# Fitting a minibinder to a clostridial coil-containing protein

The binder covers a helical surface on its target, a coil-containing protein from Clostridia. One part of that surface is largely nonpolar, with methionine, valine, alanine and leucine side chains. Beside it lies a more polar stretch bearing histidine, glutamines, arginines and acidic residues.

Target sequence: MSRNEIEQKIRDLKTRLSCQESDIGDWKVAKCMEYSTLGLEAPYDFQELHEKRQAVRNEIDALEAELKIAPISEEEIA

The starting design is an 86-residue minibinder that faces the target with helix 1, the loop after it, and helix 4.

Starting sequence: SSEEEKEEIREEVKKVLFKFMSKEFPKLPKEKIKKAIEEVMENSEAVERLIEEEVKEGTPEAEIIAAALRLLSGKLIEKLEEIEEQ

The two are predicted to dock like this:
Amino acid sequence: MSRNEIEQKIRDLKTRLSCQESDIGDWKVAKCMEYSTLGLEAPYDFQELHEKRQAVRNEIDALEAELKIAPISEEEIA
Amino acid sequence: SSEEEKEEIREEVKKVLFKFMSKEFPKLPKEKIKKAIEEVMENSEAVERLIEEEVKEGTPEAEIIAAALRLLSGKLIEKLEEIEEQ
């Protein structure tokens, strides 16, 4: 995978965590806190949400590590 | 007193944020999470106004805390994600 492809994948994964339309977005974490505080029944599986978000964060970490050691190819320079 | 109630609410907001953000960001040092929480709390005029008005109106504490969390959560998560990238 080229440096540009790695960088694009990282951006896409970060967007999946932050985007308001995302099924695992930051807004769902905020809702977990609100429902917990109000003593309301959870609207979705909070542990499943946490696990999905952590998996995405781990993938971002792995891609960032790969980017640090990726060689600059002549194709990317051209 | 009104000041005591407001301080109790602020402390509870911080506790809830810390509990959830520690789980969300397990690799971040606890002190960086605490510092970020203090910063978003201190910098939010909207939260200060919310707590002031709702305590005055006699709103149940849990409702005030939930509303404060709604105002703070996005900014805090964004800030912690930026810290993690450094």

All structures and binding outcomes here come from computation, not from measurement. Each mutant is made from, and compared with, the best design so far, called the parent.

## The polar stretch and its borders

Is Lys23Arg together with Phe25Leu likely to hurt the interaction with the target? Yes, predicted binding falls sharply. In the parent, binder Lys23 hydrogen-bonds to target Gln47 and rests against His50, while binder Phe25, in the loop, lies against target Arg57. The mutant cannot be placed on the target with confidence, so there are no new contacts to explain the loss. Both substitutions keep the general character of the side chain, which is no guarantee that a pair will be tolerated.

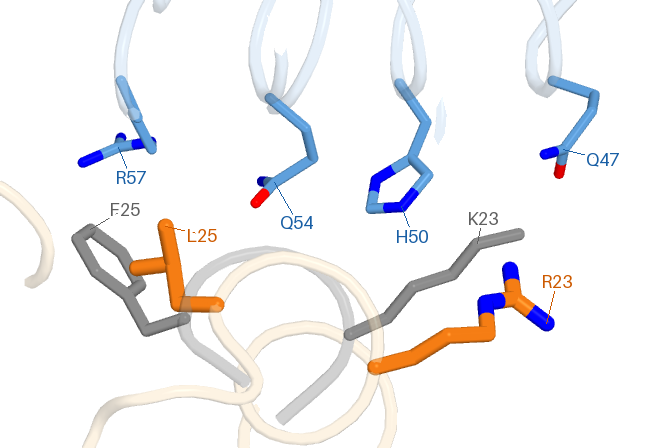
Lys23Arg and Phe25Leu are laid onto the parent's pose near target Gln47, His50, Gln54 and Arg57, with old side chains gray, new ones orange and target residues blue. Only one of the repeated predictions is pictured each time, with dashes for its possible hydrogen bonds; the discussion ignores those that don't recur across predictions.

Is binding lost with Glu81Lys and Glu85Lys? Yes, it is predicted to decline. On helix 4, binder Glu81 forms salt bridges with target Arg53 and Arg57, and binder Glu85 forms one with target Lys14. The new Lys81 pairs with target Asp26 instead, and Lys85 finds no steady partner. The new pairing probably fails to repay the lost ones, though the two charge reversals cannot be judged separately.

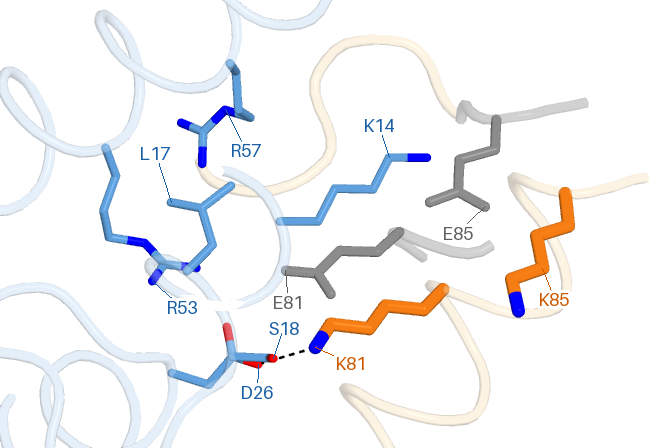
Glu81Lys and Glu85Lys are shown with target Lys14, Asp26, Arg53 and Arg57.

## Around target Met33 and Phe46

Is the mutant carrying Phe20Leu and Ile77Val affinity-enhancing, affinity-reducing or neutral? It is strongly affinity-reducing in the prediction. The parent's Phe20, on helix 1, covers target Cys32, Met33 and Ser36, and its Ile77, on helix 4, meets target Asp26 and Val29. No reliable pose emerges for the mutant. Both replacements are hydrophobic but smaller, so they may leave this part of the interface underfilled.

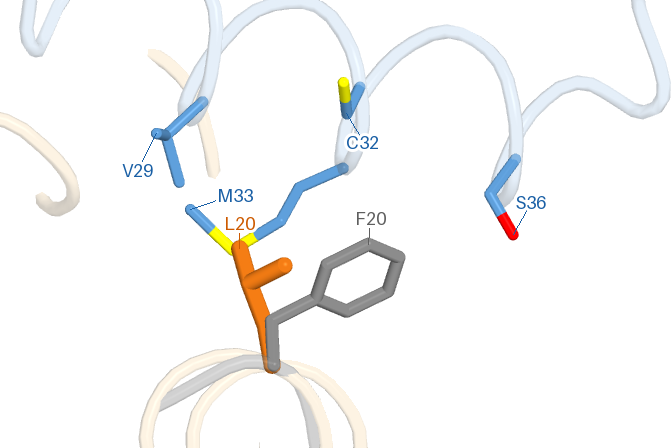
Phe20Leu is laid onto the parent's pose beside target Val29, Cys32, Met33 and Ser36.

Do Glu24Asp and Leu69Tyr tend to improve or spoil binding? They are expected to spoil it badly. Binder Glu24 reaches from helix 1 to form salt bridges with target Arg53 and Arg57, and binder Leu69, on helix 4, sits against target Met33 and Thr37. Aspartate keeps the charge with less reach, and tyrosine adds bulk and a hydroxyl. Either could be the trouble, but the mutant's placement is too uncertain to tell.

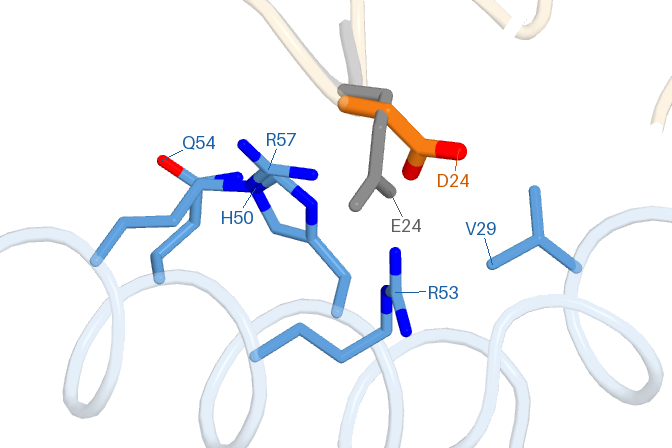
Glu24Asp is laid onto the parent's pose near target His50, Arg53, Gln54 and Arg57.

Are Lys23Tyr and Ala66Gln likely to harm the interaction? Yes, the computed loss is large. Binder Tyr23 gives up lysine's hydrogen bond to target Gln47 and lies against Phe46 and His50. On helix 4, binder Gln66 keeps alanine's contact with target Leu38 and adds a hydrogen bond to Glu34. The contacts of binder Glu24 also rearrange. Since the mutant gains contacts as well as losing them, they do not readily explain so large a drop.

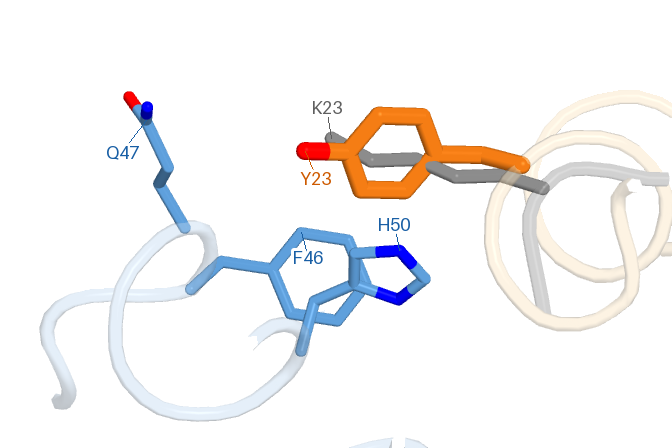
Lys23Tyr is shown with target Phe46, Gln47 and His50.

Is binding lost with Lys23Ile and Gly74Glu? No, predicted binding improves, and this mutant becomes the parent. Binder Ile23 trades lysine's contacts with target Gln47 and His50 for packing against Phe46, a natural partner for a nonpolar side chain. Where glycine has no steady contact, binder Glu74 hydrogen-bonds to target Gln20 and touches Asp26. Binder Val16 and Phe20 also gain contacts with target Met33 and Phe46, respectively, while binder Lys27 loses its salt bridge to target Asp61. Better hydrophobic packing along helix 1 is a plausible cause, but either substitution may contribute.

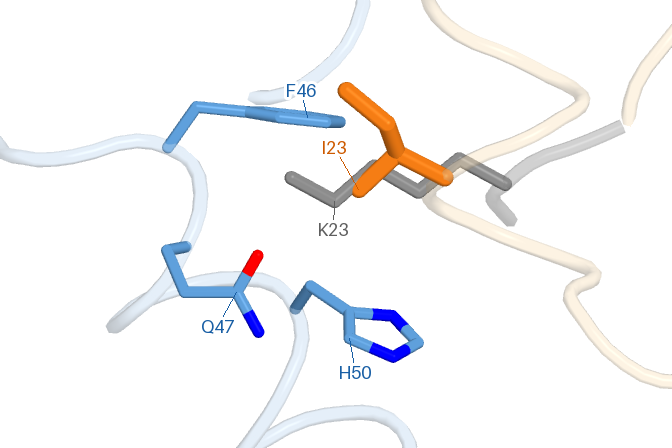
Lys23Ile is shown with target Phe46, Gln47 and His50.

Should Phe20Asn with Ala66Ser be classed as enhancing, reducing or neutral for affinity? It greatly reduces modelled affinity. Binder Phe20 spans target Cys32, Met33, Ser36 and Phe46, whereas asparagine reaches only Met33, and binder Ile23 loses target Phe46 as well. Binder Ser66 touches target Leu38 just as alanine does. The contacts therefore point to the missing ring as the likelier cause, since a small amide is a poor cover for a mostly nonpolar patch.

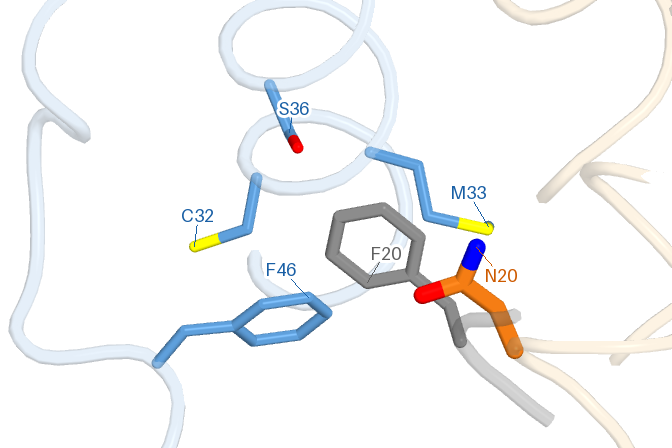
Phe20Asn is shown with target Cys32, Met33, Ser36 and Phe46.

Do Val16Leu and Ile65Arg improve binding or spoil it? They seem to do neither, as predicted binding is about the same, and the parent is kept. Binder Leu16 retains valine's contact with target Met33 and extends to Thr37. Binder Arg65 still lies against target Thr37 and adds hydrogen bonds to it, including to its backbone. Such bonds may bring little net benefit when they replace bonds to water.

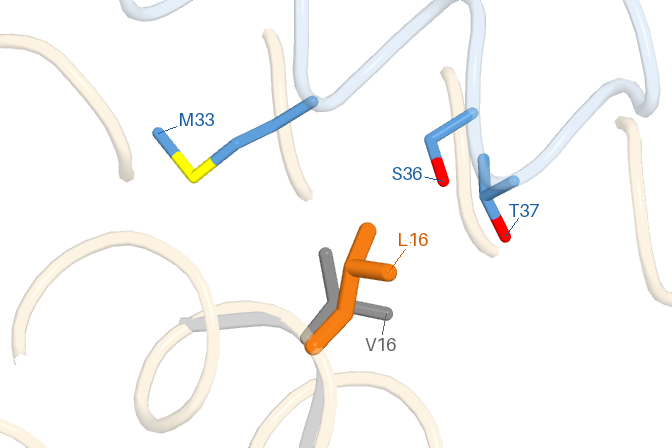
Val16Leu is shown with target Met33, Ser36 and Thr37.

## Along binder helix 4

Would Ala66Lys and Ser73Trp be likely to hurt the interaction? Yes, the prediction is far worse. The parent has small side chains at both sites, with Ala66 against target Leu38 and Ser73 against target Ala30. The mutant yields no trustworthy pose. Large residues may not fit where the helices approach closely, though neither substitution can be singled out.

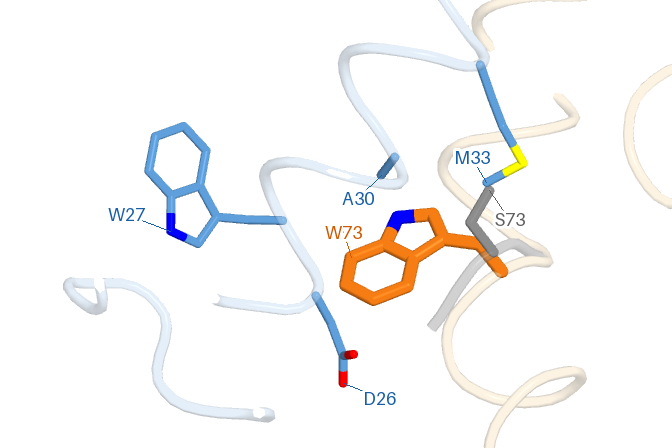
Ser73Trp is shown with target Asp26, Trp27, Ala30 and Met33.

Does binding suffer with Ala66Val and Glu81Trp? No, it is predicted to strengthen, and both substitutions pass into the parent. Binder Val66 extends alanine's contact with target Leu38 to Glu34 and Thr37. Binder Trp81 gives up glutamate's salt bridge with target Arg57 and lies across target Lys14, Leu17, Arg57 and Ile60. Lysine and arginine have long hydrocarbon stems, so even a charged surface can seat an aromatic ring. The added packing at the two sites apparently outweighs a cost at binder Glu85, which loses its bridge to target Lys14 and now sits near the target's like-charged Asp61.

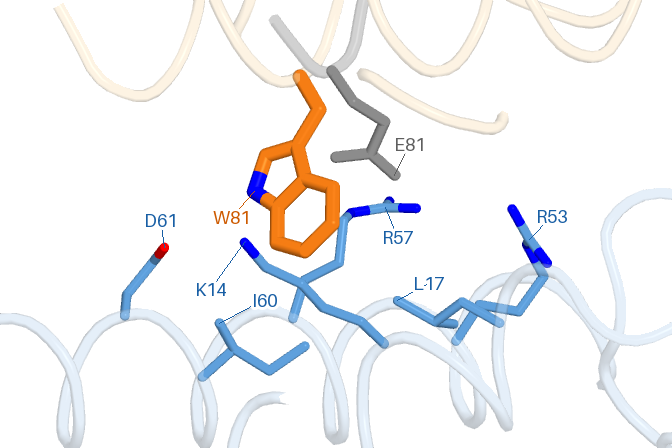
Glu81Trp is shown with target Lys14, Leu17, Arg57 and Ile60.

Is the pairing of Ala62Lys and Ile65Val affinity-enhancing, affinity-reducing or neutral? It is computed to be roughly neutral and is not carried forward. Binder Ala62 only grazes target Thr37 and Leu38, and lysine makes fuller contact with Leu38. Binder Val65 meets target Thr37 as isoleucine does. Taken with the earlier arginine at position 65, this suggests a fairly tolerant edge of the interface.

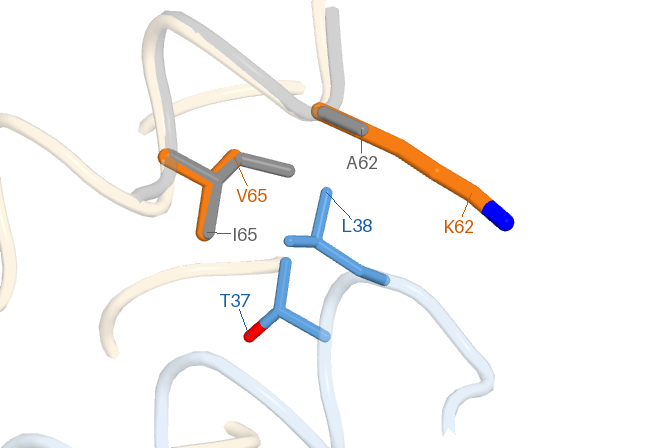
Ala62Lys and Ile65Val are shown with target Thr37 and Leu38.

## From target Ala30 across to His50 and Arg57

Do Glu24Ser and Ser73Thr tend to help binding or spoil it? They spoil predicted binding by a wide margin. Binder Ser24 keeps the backbone hydrogen bonds with target His50 and Arg57, but loses glutamate's additional hydrogen bond to His50 and its salt bridges to Arg53 and Arg57. Binder Thr73 rests on target Ala30, as serine does. Removing the negative charge beside the arginines looks like the more probable cause.

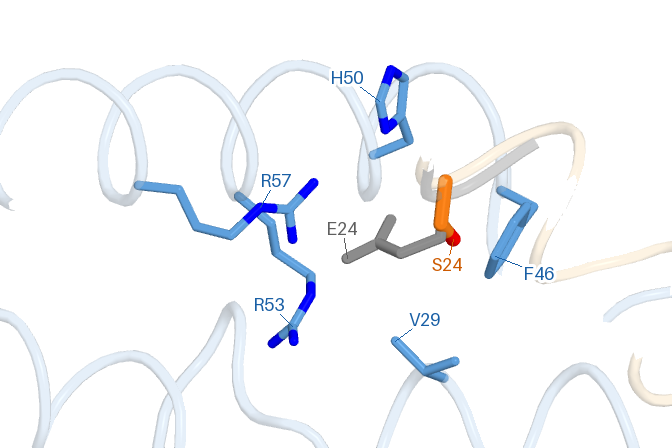
Glu24Ser is shown with target His50, Arg53 and Arg57.

Is the interaction likely to be hurt by Val16His and Pro26Leu? Yes, it is expected to be much weaker. In the parent, Val16 touches target Met33 and the loop residue Pro26 leans on target His50. Histidine brings polarity to a nonpolar contact, and replacing proline may loosen the loop. Both ideas remain conjecture, because the mutant has no dependable bound structure.

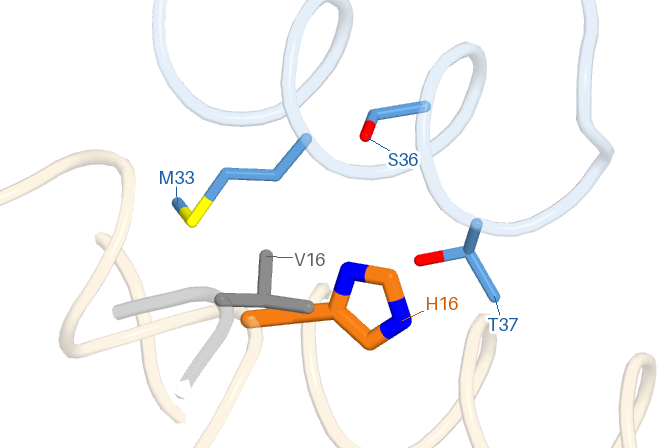
Val16His is shown with target Met33, Ser36 and Thr37.

Is binding lost with Ala62Gly and Ser73Arg? Yes, modelled binding declines steeply. Binder Ala62 makes little contact, but glycine there could destabilize helix 4. At binder position 73, arginine puts a long, charged side chain where serine fits against target Ala30. The mutant's pose is unresolved, although crowding would be consistent with the earlier mutant carrying tryptophan there.

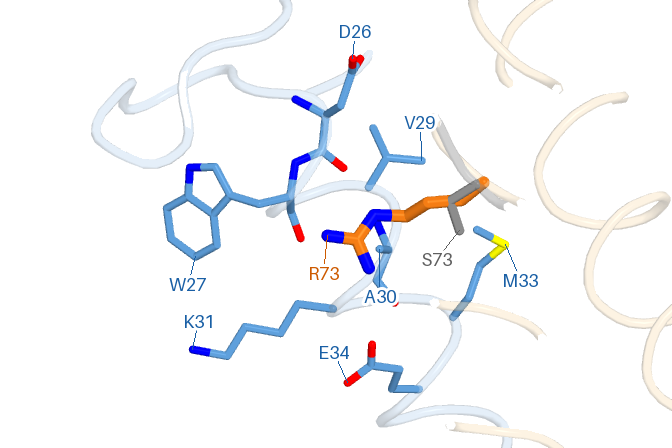
Ser73Arg is laid onto the parent's pose near target Asp26, Val29, Ala30, Met33 and Glu34.

Do Leu17Ala and Ser73Trp enhance affinity, reduce it or leave it alone? They are predicted to reduce it severely. Shortening binder Leu17 removes its contact with target Met33. Binder Trp73 touches target Val29 and Met33 as well as Ala30, but binder Glu24 loses its salt bridge to target Arg57 and binder Pro26 leaves target His50. The bulky ring may win local contacts while disturbing the wider fit, and the missing leucine may add to the damage.

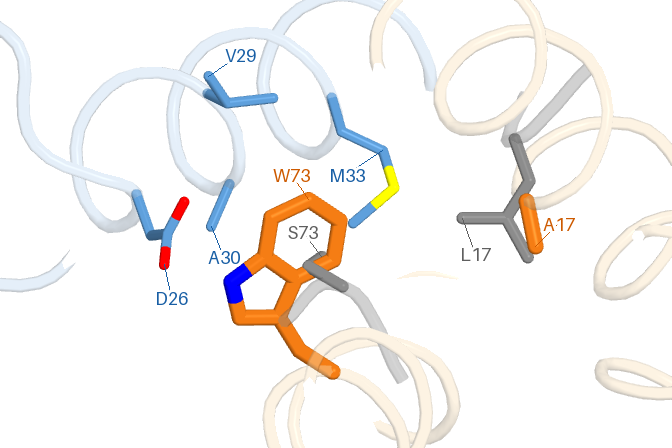
Ser73Trp and Leu17Ala are shown with target Asp26, Val29, Ala30 and Met33.

Would Glu24Arg with Leu69Phe tend to improve or spoil binding? It tends to spoil it in the prediction. Binder Arg24 abandons glutamate's partners, target His50, Arg53 and Arg57, and pairs with Asp26. Binder Phe69 meets target Ala30 and Glu34 in place of Met33. The whole binder shifts, and its Val16 and Leu17 come off target Met33. Repulsion from the target's arginines could drive this move, as could the larger ring at position 69.

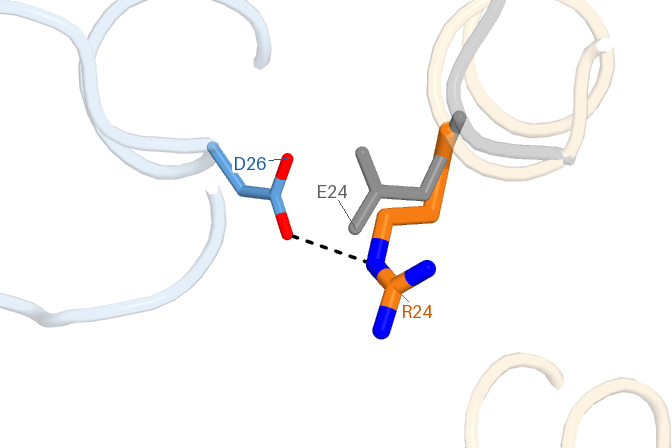
Glu24Arg is shown with target Asp26, with the parent laid onto the mutant's pose.

## The target helix from Asp26 to Leu38

Are Val66Asn and Glu74Val likely to weaken the interaction? Yes, computed binding is far poorer. Binder Asn66 stays against target Leu38 but replaces valine's packing on Glu34 and Thr37 with hydrogen bonds. Binder Val74 removes a negative charge near target Asp26, yet only brushes Ala30. Farther off, binder Glu24 loses its bridge to target Arg57. Polar bonds may be a poor exchange for compact packing at position 66, but the effect of position 74 cannot be separated out.

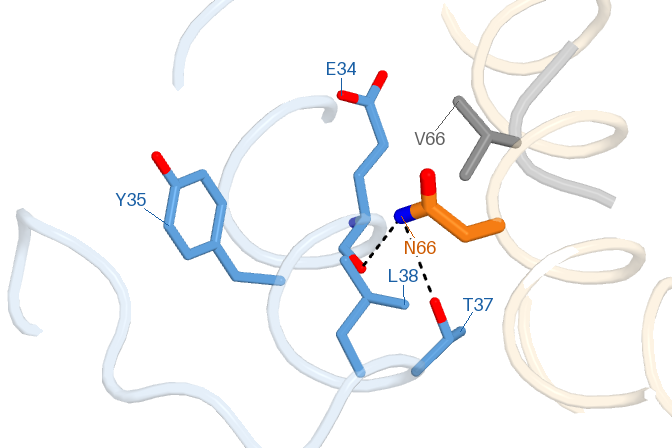
Val66Asn is shown with target Glu34, Tyr35, Thr37 and Leu38.

Does binding drop with Phe20Ile and Glu74Leu? Yes, the predicted drop is large. Of phenylalanine's partners, binder Ile20 keeps only target Met33. Binder Ile23 also loses target Phe46, and binder Glu24 its bridge to target Arg57. Binder Leu74 settles against target Asp26 and Ala30 without rescuing the mutant. Alongside the leucine and asparagine mutants, this suggests that position 20 needs the breadth of a ring as well as hydrophobicity.

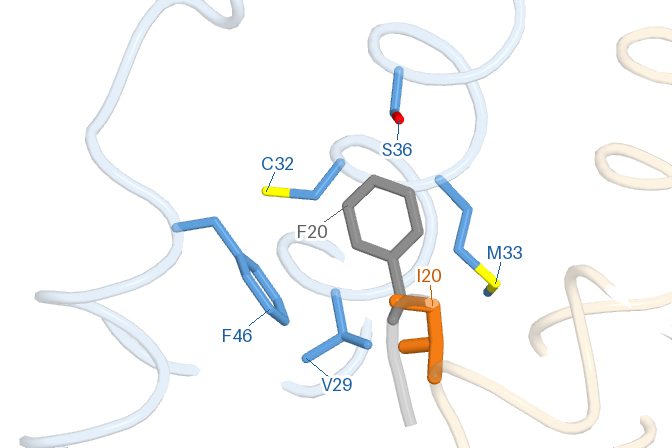
Phe20Ile is shown with target Cys32, Met33, Ser36 and Phe46.

Is Ser73Thr with Glu85Lys affinity-enhancing, affinity-reducing or neutral? It is predicted to be affinity-enhancing, and both substitutions are kept. With one added methyl group, binder Thr73 reaches target Val29 and Met33 as well as Ala30. Binder Glu85 sits near the target's acidic Asp61 and Glu64, and lysine replaces that mismatch with a salt bridge to Glu64. Binder Trp81 also gains a hydrogen bond to target Asp61.

Each substitution has already appeared in a poorer mutant, Ser73Thr with Glu24Ser and Glu85Lys with Glu81Lys. Their companions may account for those losses. Context probably matters too, since binder Glu85 has a salt bridge to lose in the starting design and none in this parent.

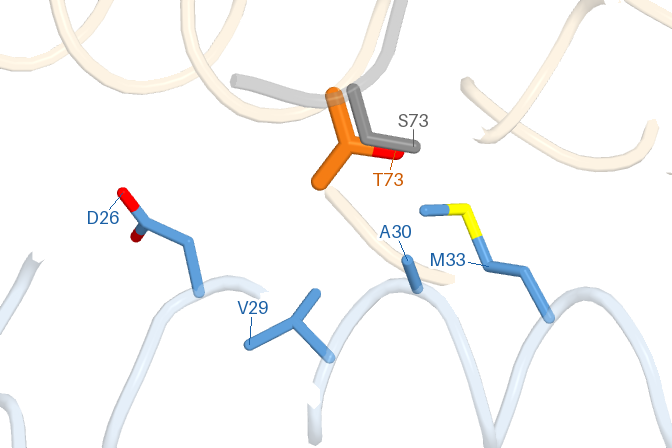
Ser73Thr is shown with target Asp26, Val29, Ala30 and Met33.

## The whole interface

The best design carries Lys23Ile, Ala66Val, Ser73Thr, Gly74Glu, Glu81Trp and Glu85Lys. It is predicted to bind far better than the starting design, and its interface is modelled with confidence.

Final sequence: SSEEEKEEIREEVKKVLFKFMSIEFPKLPKEKIKKAIEEVMENSEAVERLIEEEVKEGTPEAEIIVAALRLLTEKLIEKLWEIEKQ

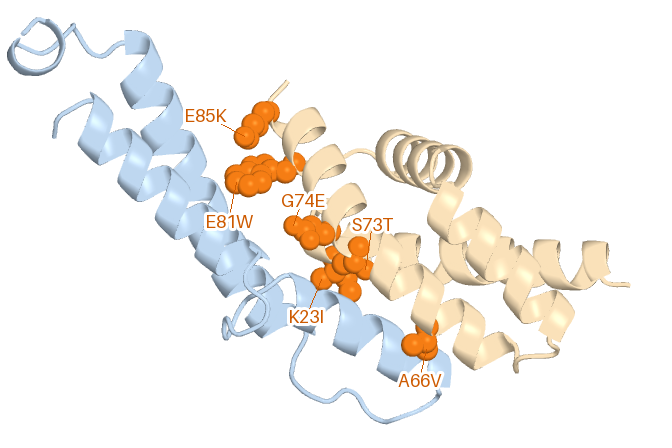
The final complex is shown with the target pale blue, the binder pale orange and the side chains that differ from the start as orange spheres.

Because every mutant changes two residues, preferences at single positions are inferences. On binder helix 1, the predictions favor a hydrophobic face, with Val16 and Leu17 on target Met33, an aromatic Phe20 spanning target Cys32, Met33, Ser36 and Phe46, and an aliphatic Ile23 against target Phe46. Next to it they favor glutamate at binder position 24, long enough to pair with target Arg53 and Arg57, followed by the loop's Phe25 and Pro26 against target Arg57 and His50.

On binder helix 4, they favor a compact, nonpolar Val66 against target Thr37 and Leu38, and a small residue such as threonine at position 73 over target Ala30. Binder Leu69 and Ile77 complete the nonpolar cover, and binder Arg70, never varied, pairs with target Glu34. Binder Glu74 is retained despite lying near target Asp26, and its own contribution is unclear. Toward the end of the helix, the predictions favor a broad Trp81 over target Leu17, Arg57 and Ile60, accompanied by a positive Lys85 facing target Glu64. Binder positions 62 and 65 accept some changes without predicted gain.

The predictions argue against shrinking binder residue 20, shortening the glutamate or removing its negative charge at 24, placing polar side chains at 66, and forcing bulky ones into 73. They favor new contacts that leave the packing on target Met33 and the salt bridges from binder Glu24 intact.